Substitutions in a minibinder against a bacterial cytoskeletal protein

The target was a polymer-forming cytoskeletal protein from a Deltaproteobacteria bacterium. Its binding site consisted of strands and adjoining loops that offered backbone hydrogen bonds alongside hydrophobic side chains.

Target sequence: MADTKPTNGAWQDVRVSLGPDAEVTGKLSFATPTRIEGKLKGELRASDLLIIGAQAVVQANVHAEKLIVLGEVRGQVEGASRVEICAGGRLFGDIETKCLVVQEGATFEGRSRMGGELGVAAELPEPPEPRLTV

Starting binder, 66 residues: GSVIETEIELDDDDDDLVVIEFFDDGKQIARVRIDKNDLDAVEVEKPDDVNVTVTVEDGKIKIKIE

The predicted pose of the binder on its target:
């Protein structure tokens, strides 16, 4: 009998998981790292990490500190310091975040507003100090 | 010992099904199933040393794990 295959990739430990059979319309609020695997409509608030699983379909406005998208999200995303859309992930809507990562194979359709690219680059001066030679 | 709190406010729409699992250090420590069509029969699976409180009022569901 085959044992459970390890799953590592971008997966992170979560404290809460909304299962794949779940279908919820309303307002959901989570205070700990959370994974969504089911179908959700409405509003979604997470004060920590929120992972939208590959099977999930979320039609919601999302306010999350850190968002990882492996499935489908339709709606606005706000308040995030980081949004990552992984391969196979699909996001349709506008994103406000300090950092947006769109992996190869992800789909993002919408506009993004980020907290200054120069600020993220840490205002590196010209090519950094002479590179160390090997 | 950490406490997990989750709040779900359901709209007055059709059939909602909440299936939600809670984890500590990668191990499942509780599973709660709430069918909006049968709010009197909330299903909870947990070990004896885990306390699960489920409050359902007017479509507002609060789940506390401690």
């Amino acid at each position: 009998m085959a044992d459970t295959k390890p799953t590592n990739g971008a997966w992170q430990d979560v404290r809460v998981s909304l299962g794949p059979d779940a279908e919820v319309t309303g307002k959901l609020s989570f205070a700990t790292p959370t994974r969504i695997e089911g179908k959700l409509k409405g509003e979604l608030r997470a004060s920590d990490l929120l992972i939208i699983g590959a099977q999930a379909v979320v039609q919601a406005n999302v306010h999350a500190e850190k968002l990882i998208v492996l499935g489908e999200v339709r709606g606005q995303v706000e308040g995030a310091s980081r949004v990552e859309i992984c391969a196979g992930g699909r996001l349709f809507g506008d994103i406000e975040t300090k950092c947006l990562v769109v992996q190869e194979g992800a789909t993002f359709e919408g506009r993004s507003r980020m907290g200054g690219e120069l600020g993220v680059a840490a205002e590196l001066p010209e090519p950094p100090e002479p590179r160390l030679t090997v | 010992g950490s406490v997990i709190e989750t709040e779900i406010e359901l709209d007055d729409d059709d059939d909602d099904l909440v299936v939600i699992e809670f984890f500590d250090d990668g191990k499942q420590i509780a599973r709660v199933r709430i069918d909006k069509n049968d709010l009197d029969a909330v299903e909870v699976e947990k070990p004896d040393d885990v306390n699960v409180t489920v409050t359902v009022e007017d479509g507002k569901i609060k789940i506390k794990i401690e």

In the starting model, the binder's first strand and the following loop paired with the target backbone from Thr25 to Ser29, and its second strand paired with the target between Arg15 and Glu23. All structures and binding effects were computed, and would need to be checked by experiment. Below, residues belong to the binder unless assigned to the target.

Design 1 changed isoleucine 8 to glutamine, glutamate 9 to phenylalanine and glutamate 21 to tyrosine. Ile8 had rested against target Leu28, while Glu9 and Glu21 had made backbone hydrogen bonds with target Lys27 and Ser17, respectively. The combination was predicted to weaken binding greatly, and no reliable complex emerged. Loss of hydrophobic packing at position 8 was one possible cause.

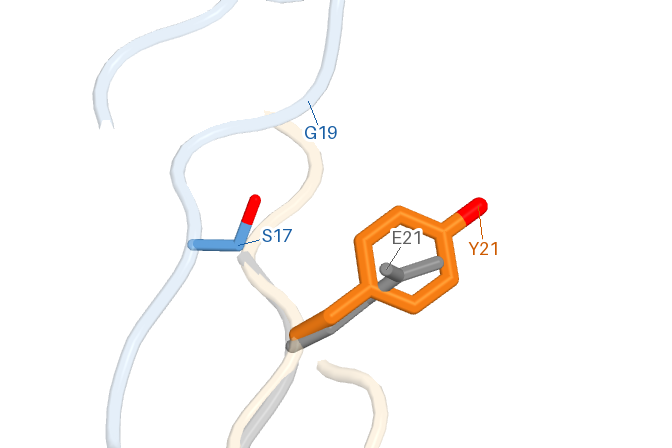
Glutamate 21 to tyrosine, overlaid on the earlier pose, with the old side chain in gray, the new one in orange and target Ser17 and Gly19 in blue. The close-ups each come from a single predicted structure, whose polar contacts are dashed; some don't hold up in repeat predictions, and the text doesn't count them.

Design 2 combined isoleucine 4 to valine, isoleucine 8 to alanine, leucine 10 to aspartate and aspartate 24 to serine, all in strands. Ile4 had leaned on target Arg15 and Ile8 on target Leu28, whereas Leu10 had only grazed target Val24 to Gly26, and Asp24 target Arg15. The predicted effect was strongly negative, leaving the binder's placement uncertain. Stripping so much nonpolar surface from the first strand may have harmed both interface and fold.

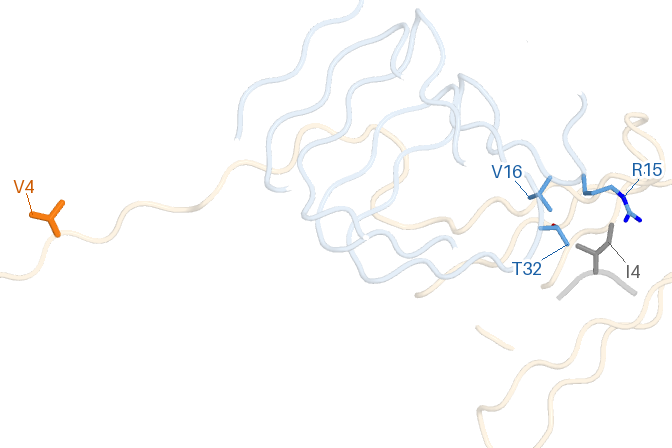
Isoleucine 4 to valine, overlaid on the earlier pose beside target Arg15, Val16 and Thr32.

In design 3, the substitutions were serine 2 to glutamine, threonine 6 to isoleucine and phenylalanine 23 to tryptophan. Ser2 had hydrogen-bonded to target Arg15, and Thr6 had touched target Phe30. Phe23, in the second strand, had bonded through its backbone to target Arg15 and lain against target Arg15 and Ser17. This design underperformed the start by a wide margin in silico and gave no dependable pose. The larger ring may have fitted poorly, although its effect was not isolated.

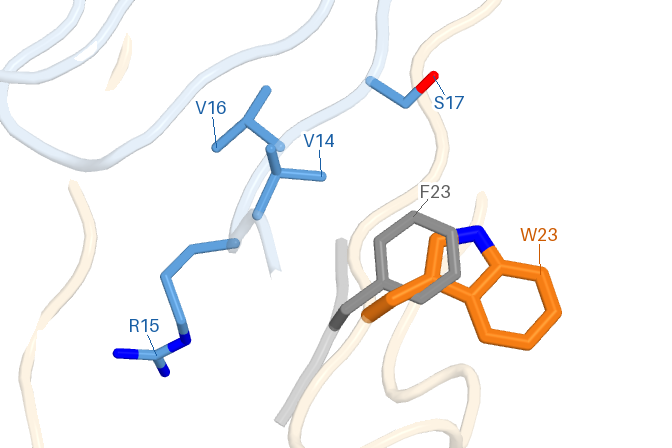
Phenylalanine 23 to tryptophan, overlaid on the earlier pose along target Val14 to Ser17.

Design 4 changed serine 2 to glycine, threonine 6 to valine and valine 19 to proline. Ser2 and Thr6 had contacted target Arg15 and Phe30, and Val19, in the second strand, had paired with the backbone of target Gly19. The set was computed to be favorable, and this design became the current lead. Gly2 only brushed target Arg15, but Val6 reached target Val16 as well as Phe30. Pro19 kept the backbone bond, which proline can accept through its carbonyl, and nestled against target Gly19, Asp21 and Ala22. Replacing threonine's hydroxyl with a methyl probably suited the hydrophobic patch, and the proline ring may have complemented the target loop, but neither could be credited separately.

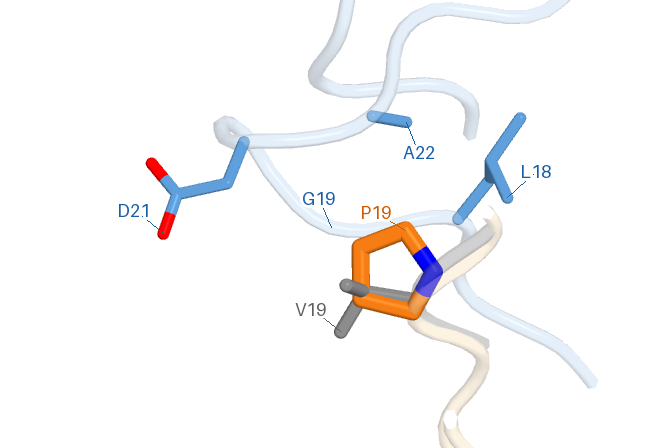
Valine 19 to proline, with target Leu18, Gly19, Asp21 and Ala22.

Design 5 introduced glycine 1 to serine, leucine 17 to valine and glutamate 21 to aspartate. The old residues had bonded through their backbones to target Arg15, Glu23 and Ser17, respectively. The predicted effect was about neutral, and the current lead was retained. Ser1 made no lasting contact, while Val17 and Asp21 preserved the strand pairing, which perhaps explained why the shorter side chains were tolerated.

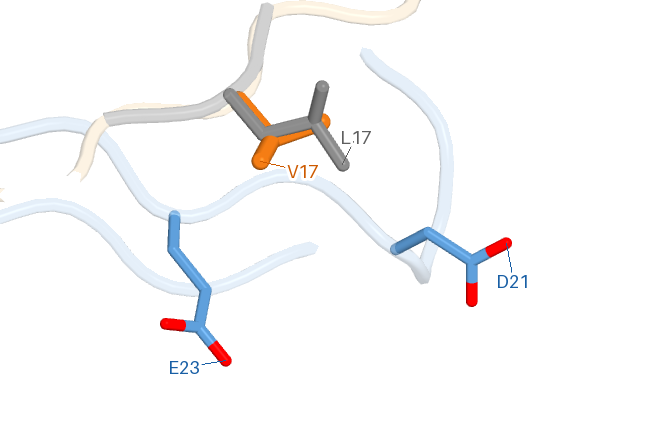
Leucine 17 to valine, with target Asp21 and Glu23.

Design 6 carried leucine 10 to phenylalanine, glutamate 21 to aspartate and aspartate 24 to tyrosine. Leu10 and Asp24 had made only glancing contacts, and Glu21 had paired with target Ser17. These substitutions were computed to be highly unfavorable. Phe10 met target Val24 and Tyr24 engaged target Arg15, but the binder shifted. Its Asp21 now paired with target Gly19, close to the like charge of target Asp21. Elsewhere, Ile4 moved from target Arg15 to Val16, which Val6 no longer reached. The altered pairing and charge repulsion plausibly outweighed the new contacts.

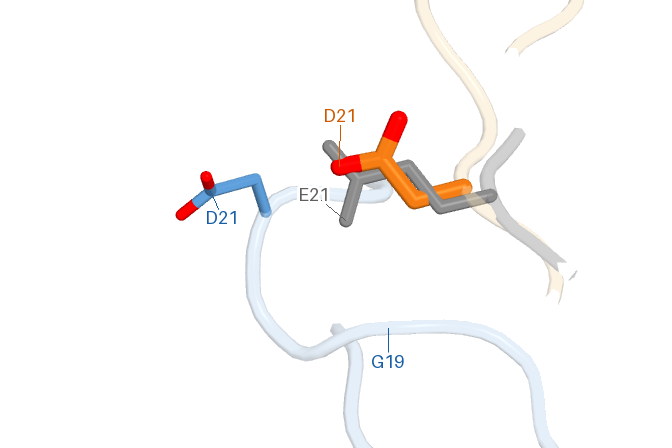
Glutamate 21 to aspartate near target Gly19 and Asp21, with the earlier binder overlaid on the new pose.

Design 7 changed only isoleucine 8 to glutamine, at the first strand's contact with target Leu28. The substitution was predicted to weaken binding sharply, and no credible bound arrangement remained. A polar amide was probably a poor partner for the target leucine, and this change could have been enough to account for design 1.

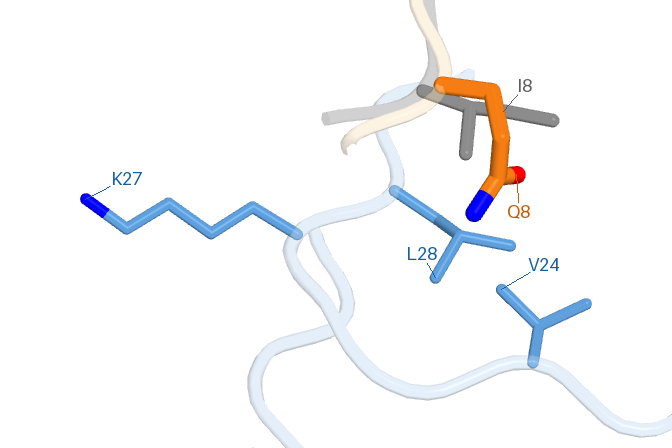
Isoleucine 8 to glutamine, overlaid on the earlier pose near target Val24, Lys27 and Leu28.

Design 8 changed only isoleucine 4 to leucine, where the first strand lay against target Arg15. It underperformed the current lead in silico. Leu4 kept that contact and added one with target Thr32, so the contacts did not explain the decline. Isoleucine's greater preference for strands may have mattered.

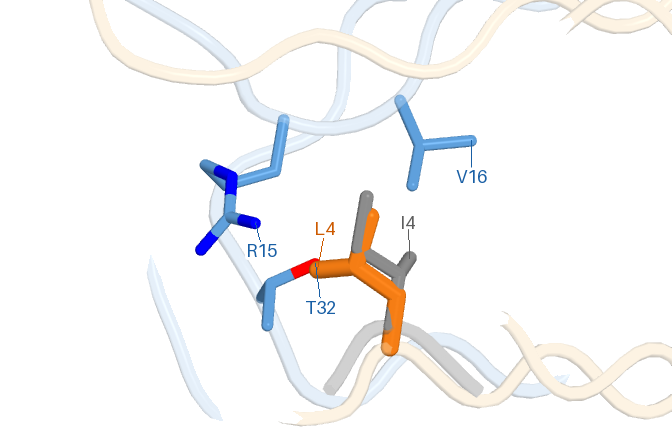
Isoleucine 4 to leucine, with target Arg15, Val16 and Thr32.

Design 9 combined isoleucine 8 to tyrosine, aspartate 12 to tyrosine, glutamate 21 to glycine and phenylalanine 23 to glycine. Ile8 had touched target Leu28, and the loop residue Asp12 had lacked a stable partner. Glu21 had paired with target Ser17, while Phe23 had covered target Val14, Arg15 and Ser17. The predicted effect was severely negative, with no well-defined complex. The glycines probably loosened the second strand and removed packing surface, and tyrosine may have been too bulky at position 8.

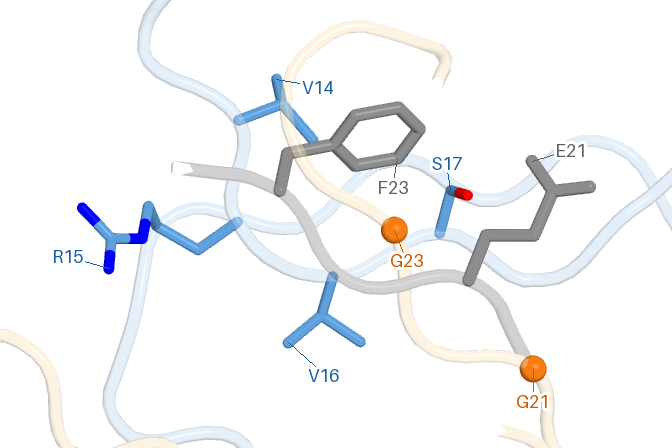
Phenylalanine 23 to glycine and glutamate 21 to glycine, along target Val14 to Ser17.

Design 10 comprised isoleucine 8 to valine, isoleucine 20 to glutamate and aspartate 24 to glutamate. Ile8 had contacted target Leu28, Ile20 had sat against target Val16 and Leu18, and Asp24 had skimmed target Arg15. The result was computed to be very unfavorable, and the binder could not be placed reliably. Burying a carboxylate among hydrophobic side chains at position 20 was a likely contributor.

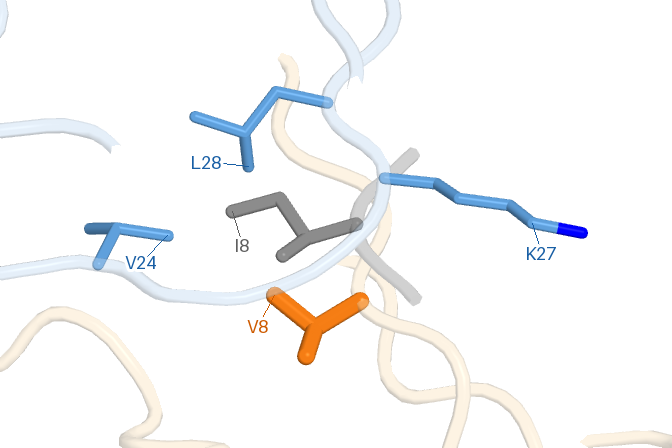
Isoleucine 8 to valine, with target Val24, Lys27 and Leu28.

Design 11 changed aspartate 16 to serine in the loop before the second strand, where Asp16 had rested on target Val24. This single substitution was predicted to strengthen binding, and the design became the current lead. Ser16 hydrogen-bonded to the backbone of target Thr25, a contact Asp16 had shown in the starting model. A small, neutral hydroxyl may have made that bond more readily, while easing repulsion in an aspartate-rich loop.

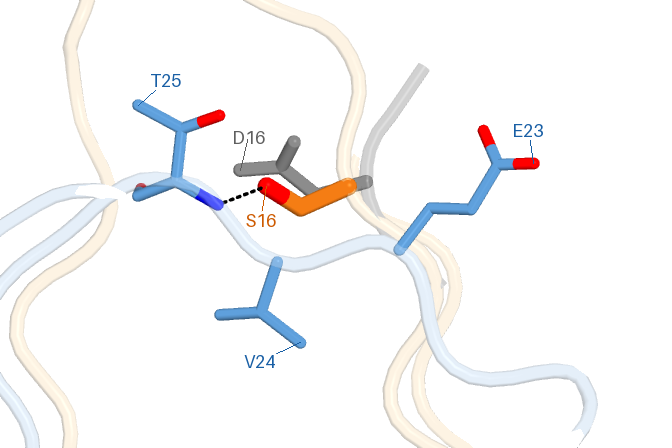
Aspartate 16 to serine, with target Glu23, Val24 and Thr25.

Design 12 introduced glycine 1 to serine, isoleucine 8 to glutamine, glutamate 21 to arginine and aspartate 24 to glutamate. Gly1 had bonded to target Arg15, which Asp24 lightly touched, while Ile8 and Glu21 had engaged target Leu28 and Ser17. In silico, it greatly underperformed the current lead and yielded no trustworthy pose. Gln8, already damaging alone, offered the simplest explanation, so little could be learned about the other substitutions.

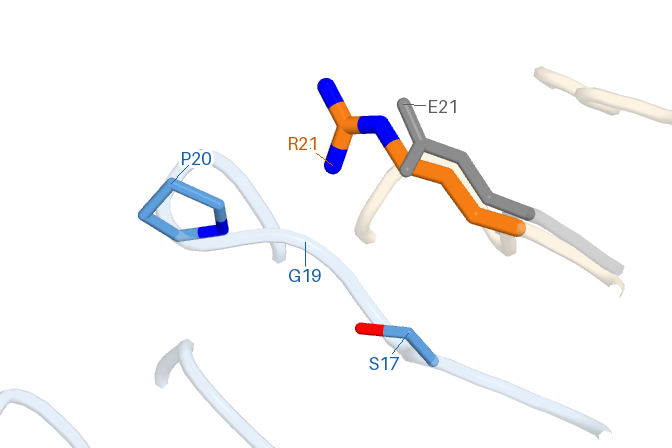
Glutamate 21 to arginine, overlaid on the earlier pose near target Ser17, Gly19 and Pro20.

Design 13 brought together leucine 10 to phenylalanine, leucine 17 to valine and glutamate 21 to aspartate. Leu10 had grazed target Val24 to Gly26, and Leu17 and Glu21 had paired with target Glu23 and Ser17. The predicted effect was negative. Phe10 reached target Val24, Asp21 kept its pairing, and Ile20 moved from target Val16 to Leu18. However, Val17 lost the backbone bond to target Glu23, and Asp14 and Ser16 lost contacts with target Thr25. New contacts from Asp12 and Lys36 apparently did not compensate. Since Val17 and Asp21 had been tolerated in design 5, the bulky Phe10 may have disturbed the neighboring loop.

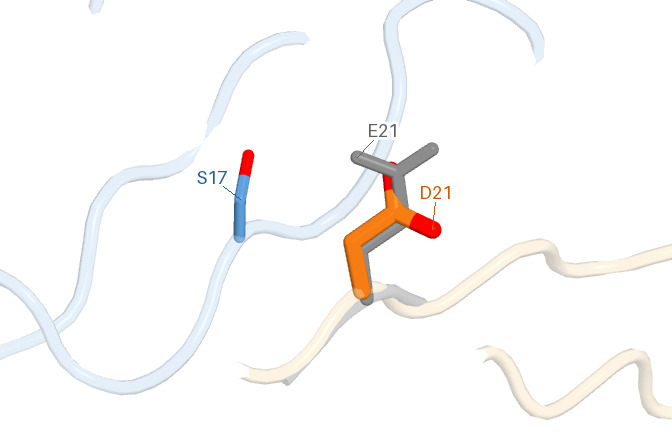
Glutamate 21 to aspartate, with target Ser17.

In design 14, the substitutions were glutamate 21 to serine, phenylalanine 23 to aspartate and aspartate 25 to proline. Glu21 and Phe23 had held the second strand against target Ser17 and Arg15, and the loop residue Asp25 had sat near the like-charged target Asp13. Together they were predicted to weaken binding severely, and the pose became uncertain. Any relief of repulsion was apparently outweighed, perhaps by loss of the aromatic ring.

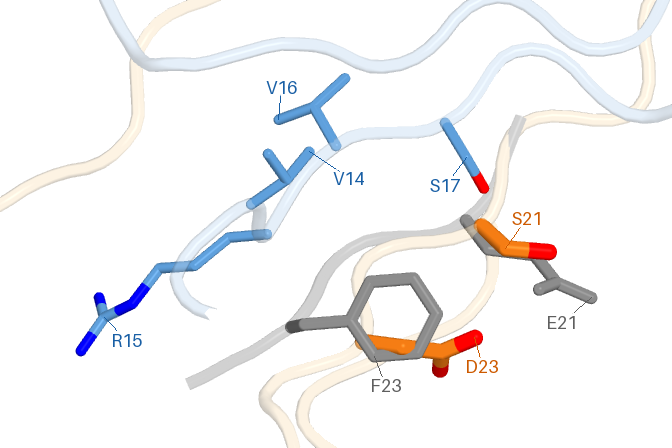
Phenylalanine 23 to aspartate and glutamate 21 to serine, along target Val14 to Ser17.

Design 15 changed isoleucine 8 to glutamate, aspartate 14 to tyrosine and phenylalanine 23 to methionine. Ile8 had met target Leu28, the loop residue Asp14 had touched and hydrogen-bonded to target Thr25, and Phe23 had lain over target Arg15 and Ser17. This set was computed to be strongly unfavorable, without a convincing complex. A charge facing target Leu28 was a probable cause, though the other substitutions may also have contributed.

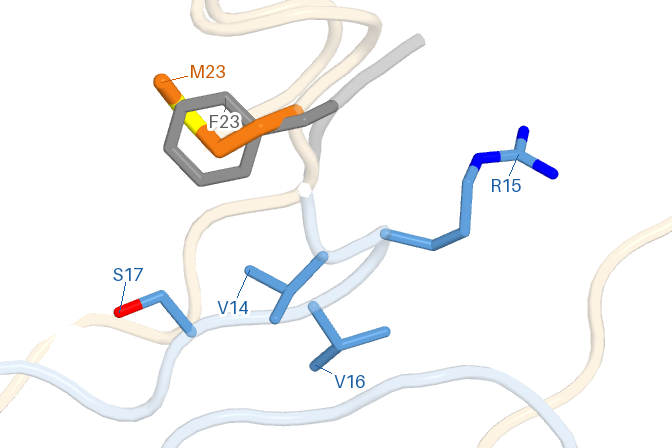
Phenylalanine 23 to methionine, overlaid on the earlier pose along target Val14 to Ser17.

Design 16 combined isoleucine 4 to valine, isoleucine 8 to glutamate, proline 19 to arginine and glycine 26 to tyrosine. The isoleucines had contacted target Arg15 and Leu28, Pro19 had fitted the target loop at Gly19, Asp21 and Ala22, and Gly26 had scarcely reached target Asp13. It underperformed heavily in silico, and its contacts could not be assigned. Glu8 was again suspect, and a flexible arginine may have lost the fit that proline provided.

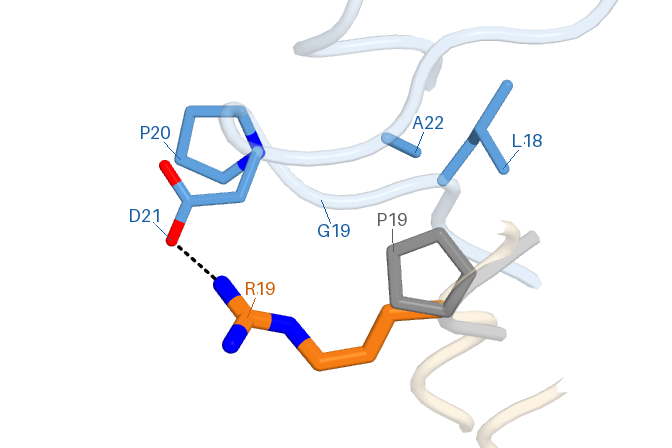
Proline 19 to arginine, beside target Leu18 to Ala22.

Design 17 carried glycine 1 to serine, isoleucine 20 to leucine, glutamate 21 to aspartate and glycine 59 to asparagine. Gly1 had bonded to target Arg15, Ile20 had pressed against target Val16, Glu21 had paired with target Ser17, and the loop residue Gly59 had made no persistent contact. The design outperformed the current lead in silico and replaced it. Leu20 lay against target Leu18, Asp21 kept its pairing, Ser1 only brushed target Arg15, and Asn59 had no regular partner. Because Ser1 and Asp21 had appeared in the neutral design 5, a better hydrophobic fit by Leu20 was plausible, although no variant isolated it.

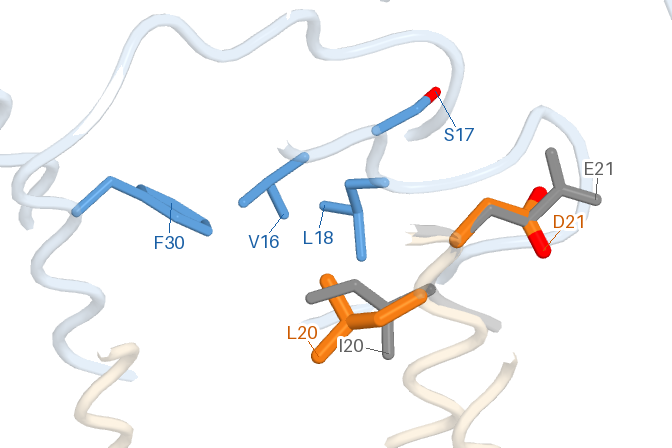
Isoleucine 20 to leucine and glutamate 21 to aspartate, with target Val16, Ser17, Leu18 and Phe30.

Design 18 changed only leucine 10 to aspartate, at a first-strand position in light contact with target Val24, Thr25 and Gly26. The predicted effect was large and negative, and no reliable pose was found. Such slight contacts did not explain the loss. Leu10 may instead have supported the binder's own core, where a charge would be costly.

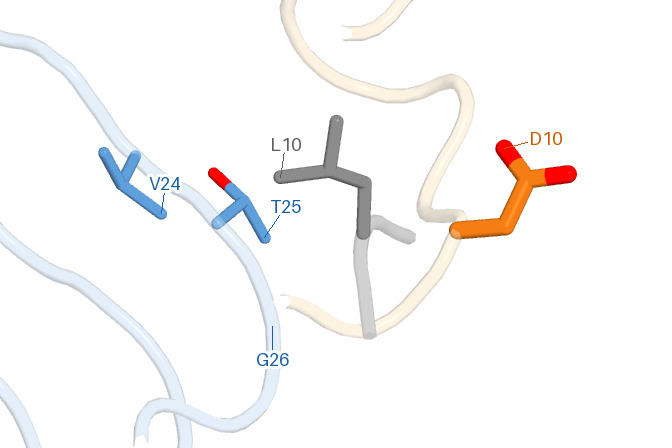
Leucine 10 to aspartate, with target Val24, Thr25 and Gly26.

Design 19 introduced isoleucine 8 to valine, serine 16 to phenylalanine, aspartate 21 to glutamate and phenylalanine 22 to aspartate. Ile8 and Phe22 had made hydrophobic contacts with target Leu28 and Val16, while Ser16 and Asp21 had bonded to the target backbone at Thr25 and Ser17. The combination was predicted to weaken binding greatly and left the complex unresolved. Likely reasons included a charge beside target Val16, loss of the serine hydroxyl and reduced packing at position 8.

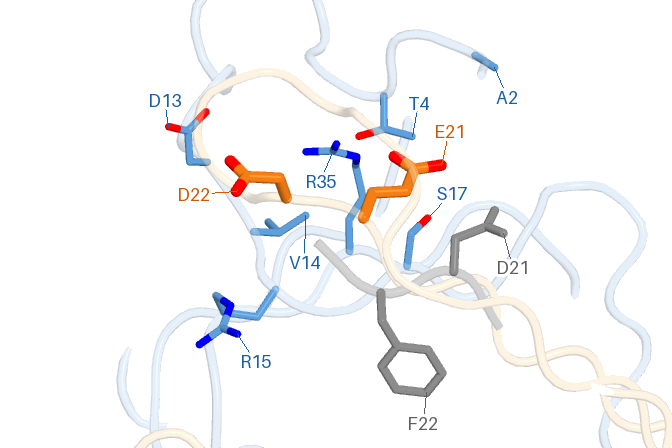
Aspartate 21 to glutamate and phenylalanine 22 to aspartate, overlaid on the earlier pose near target residues including Asp13, Val14, Arg15 and Ser17.

Design 17 was the best overall, far outperforming the start in silico with a confidently modelled interface. It retained Gly2, Val6 and Pro19 from design 4 and Ser16 from design 11, and added Ser1, Leu20, Asp21 and Asn59.

Final binder sequence: SGVIEVEIELDDDDDSLVPLDFFDDGKQIARVRIDKNDLDAVEVEKPDDVNVTVTVEDNKIKIKIE

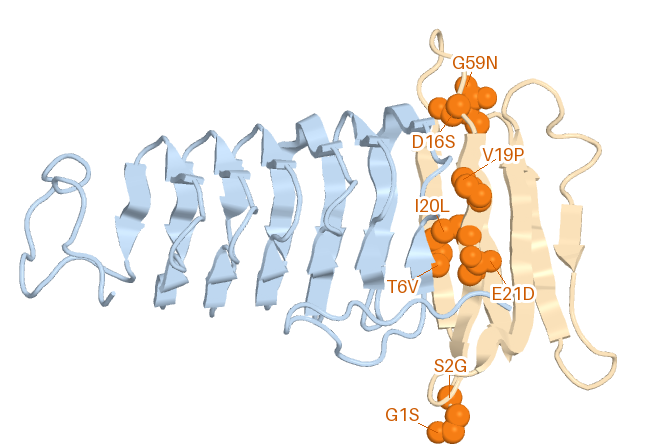
The final complex, with the target in pale blue, the binder in pale orange and side chains that differ from the start as orange spheres.

Overall, the predictions favored a binder that paired its backbone with the target along both strands. Glu7, Glu9 and Asp11 bonded to target Ser29, Lys27 and Thr25, while Leu17, Pro19, Asp21 and Phe23 bonded to target Glu23, Gly19, Ser17 and Arg15. Hydrophobic side chains completed the interface, with Val6 on target Val16 and Phe30, Ile8 on target Leu28, Val18 on target Val24, Leu20 on target Leu18 and Phe22 on target Val16.

Single substitutions gave the clearest predicted preferences: isoleucine over leucine at position 4, aliphatic over polar or charged side chains at 8 and 10, and serine over aspartate at 16. Support for valine at 6, proline at 19, leucine at 20 and phenylalanine at 23 came only from combined substitutions. Every design that replaced Ile8, Leu10 or Phe23 underperformed in silico. The predictions therefore favored keeping those residues and avoiding charges on the hydrophobic face, extra bulk at position 10 and changes that shifted the strand pairing.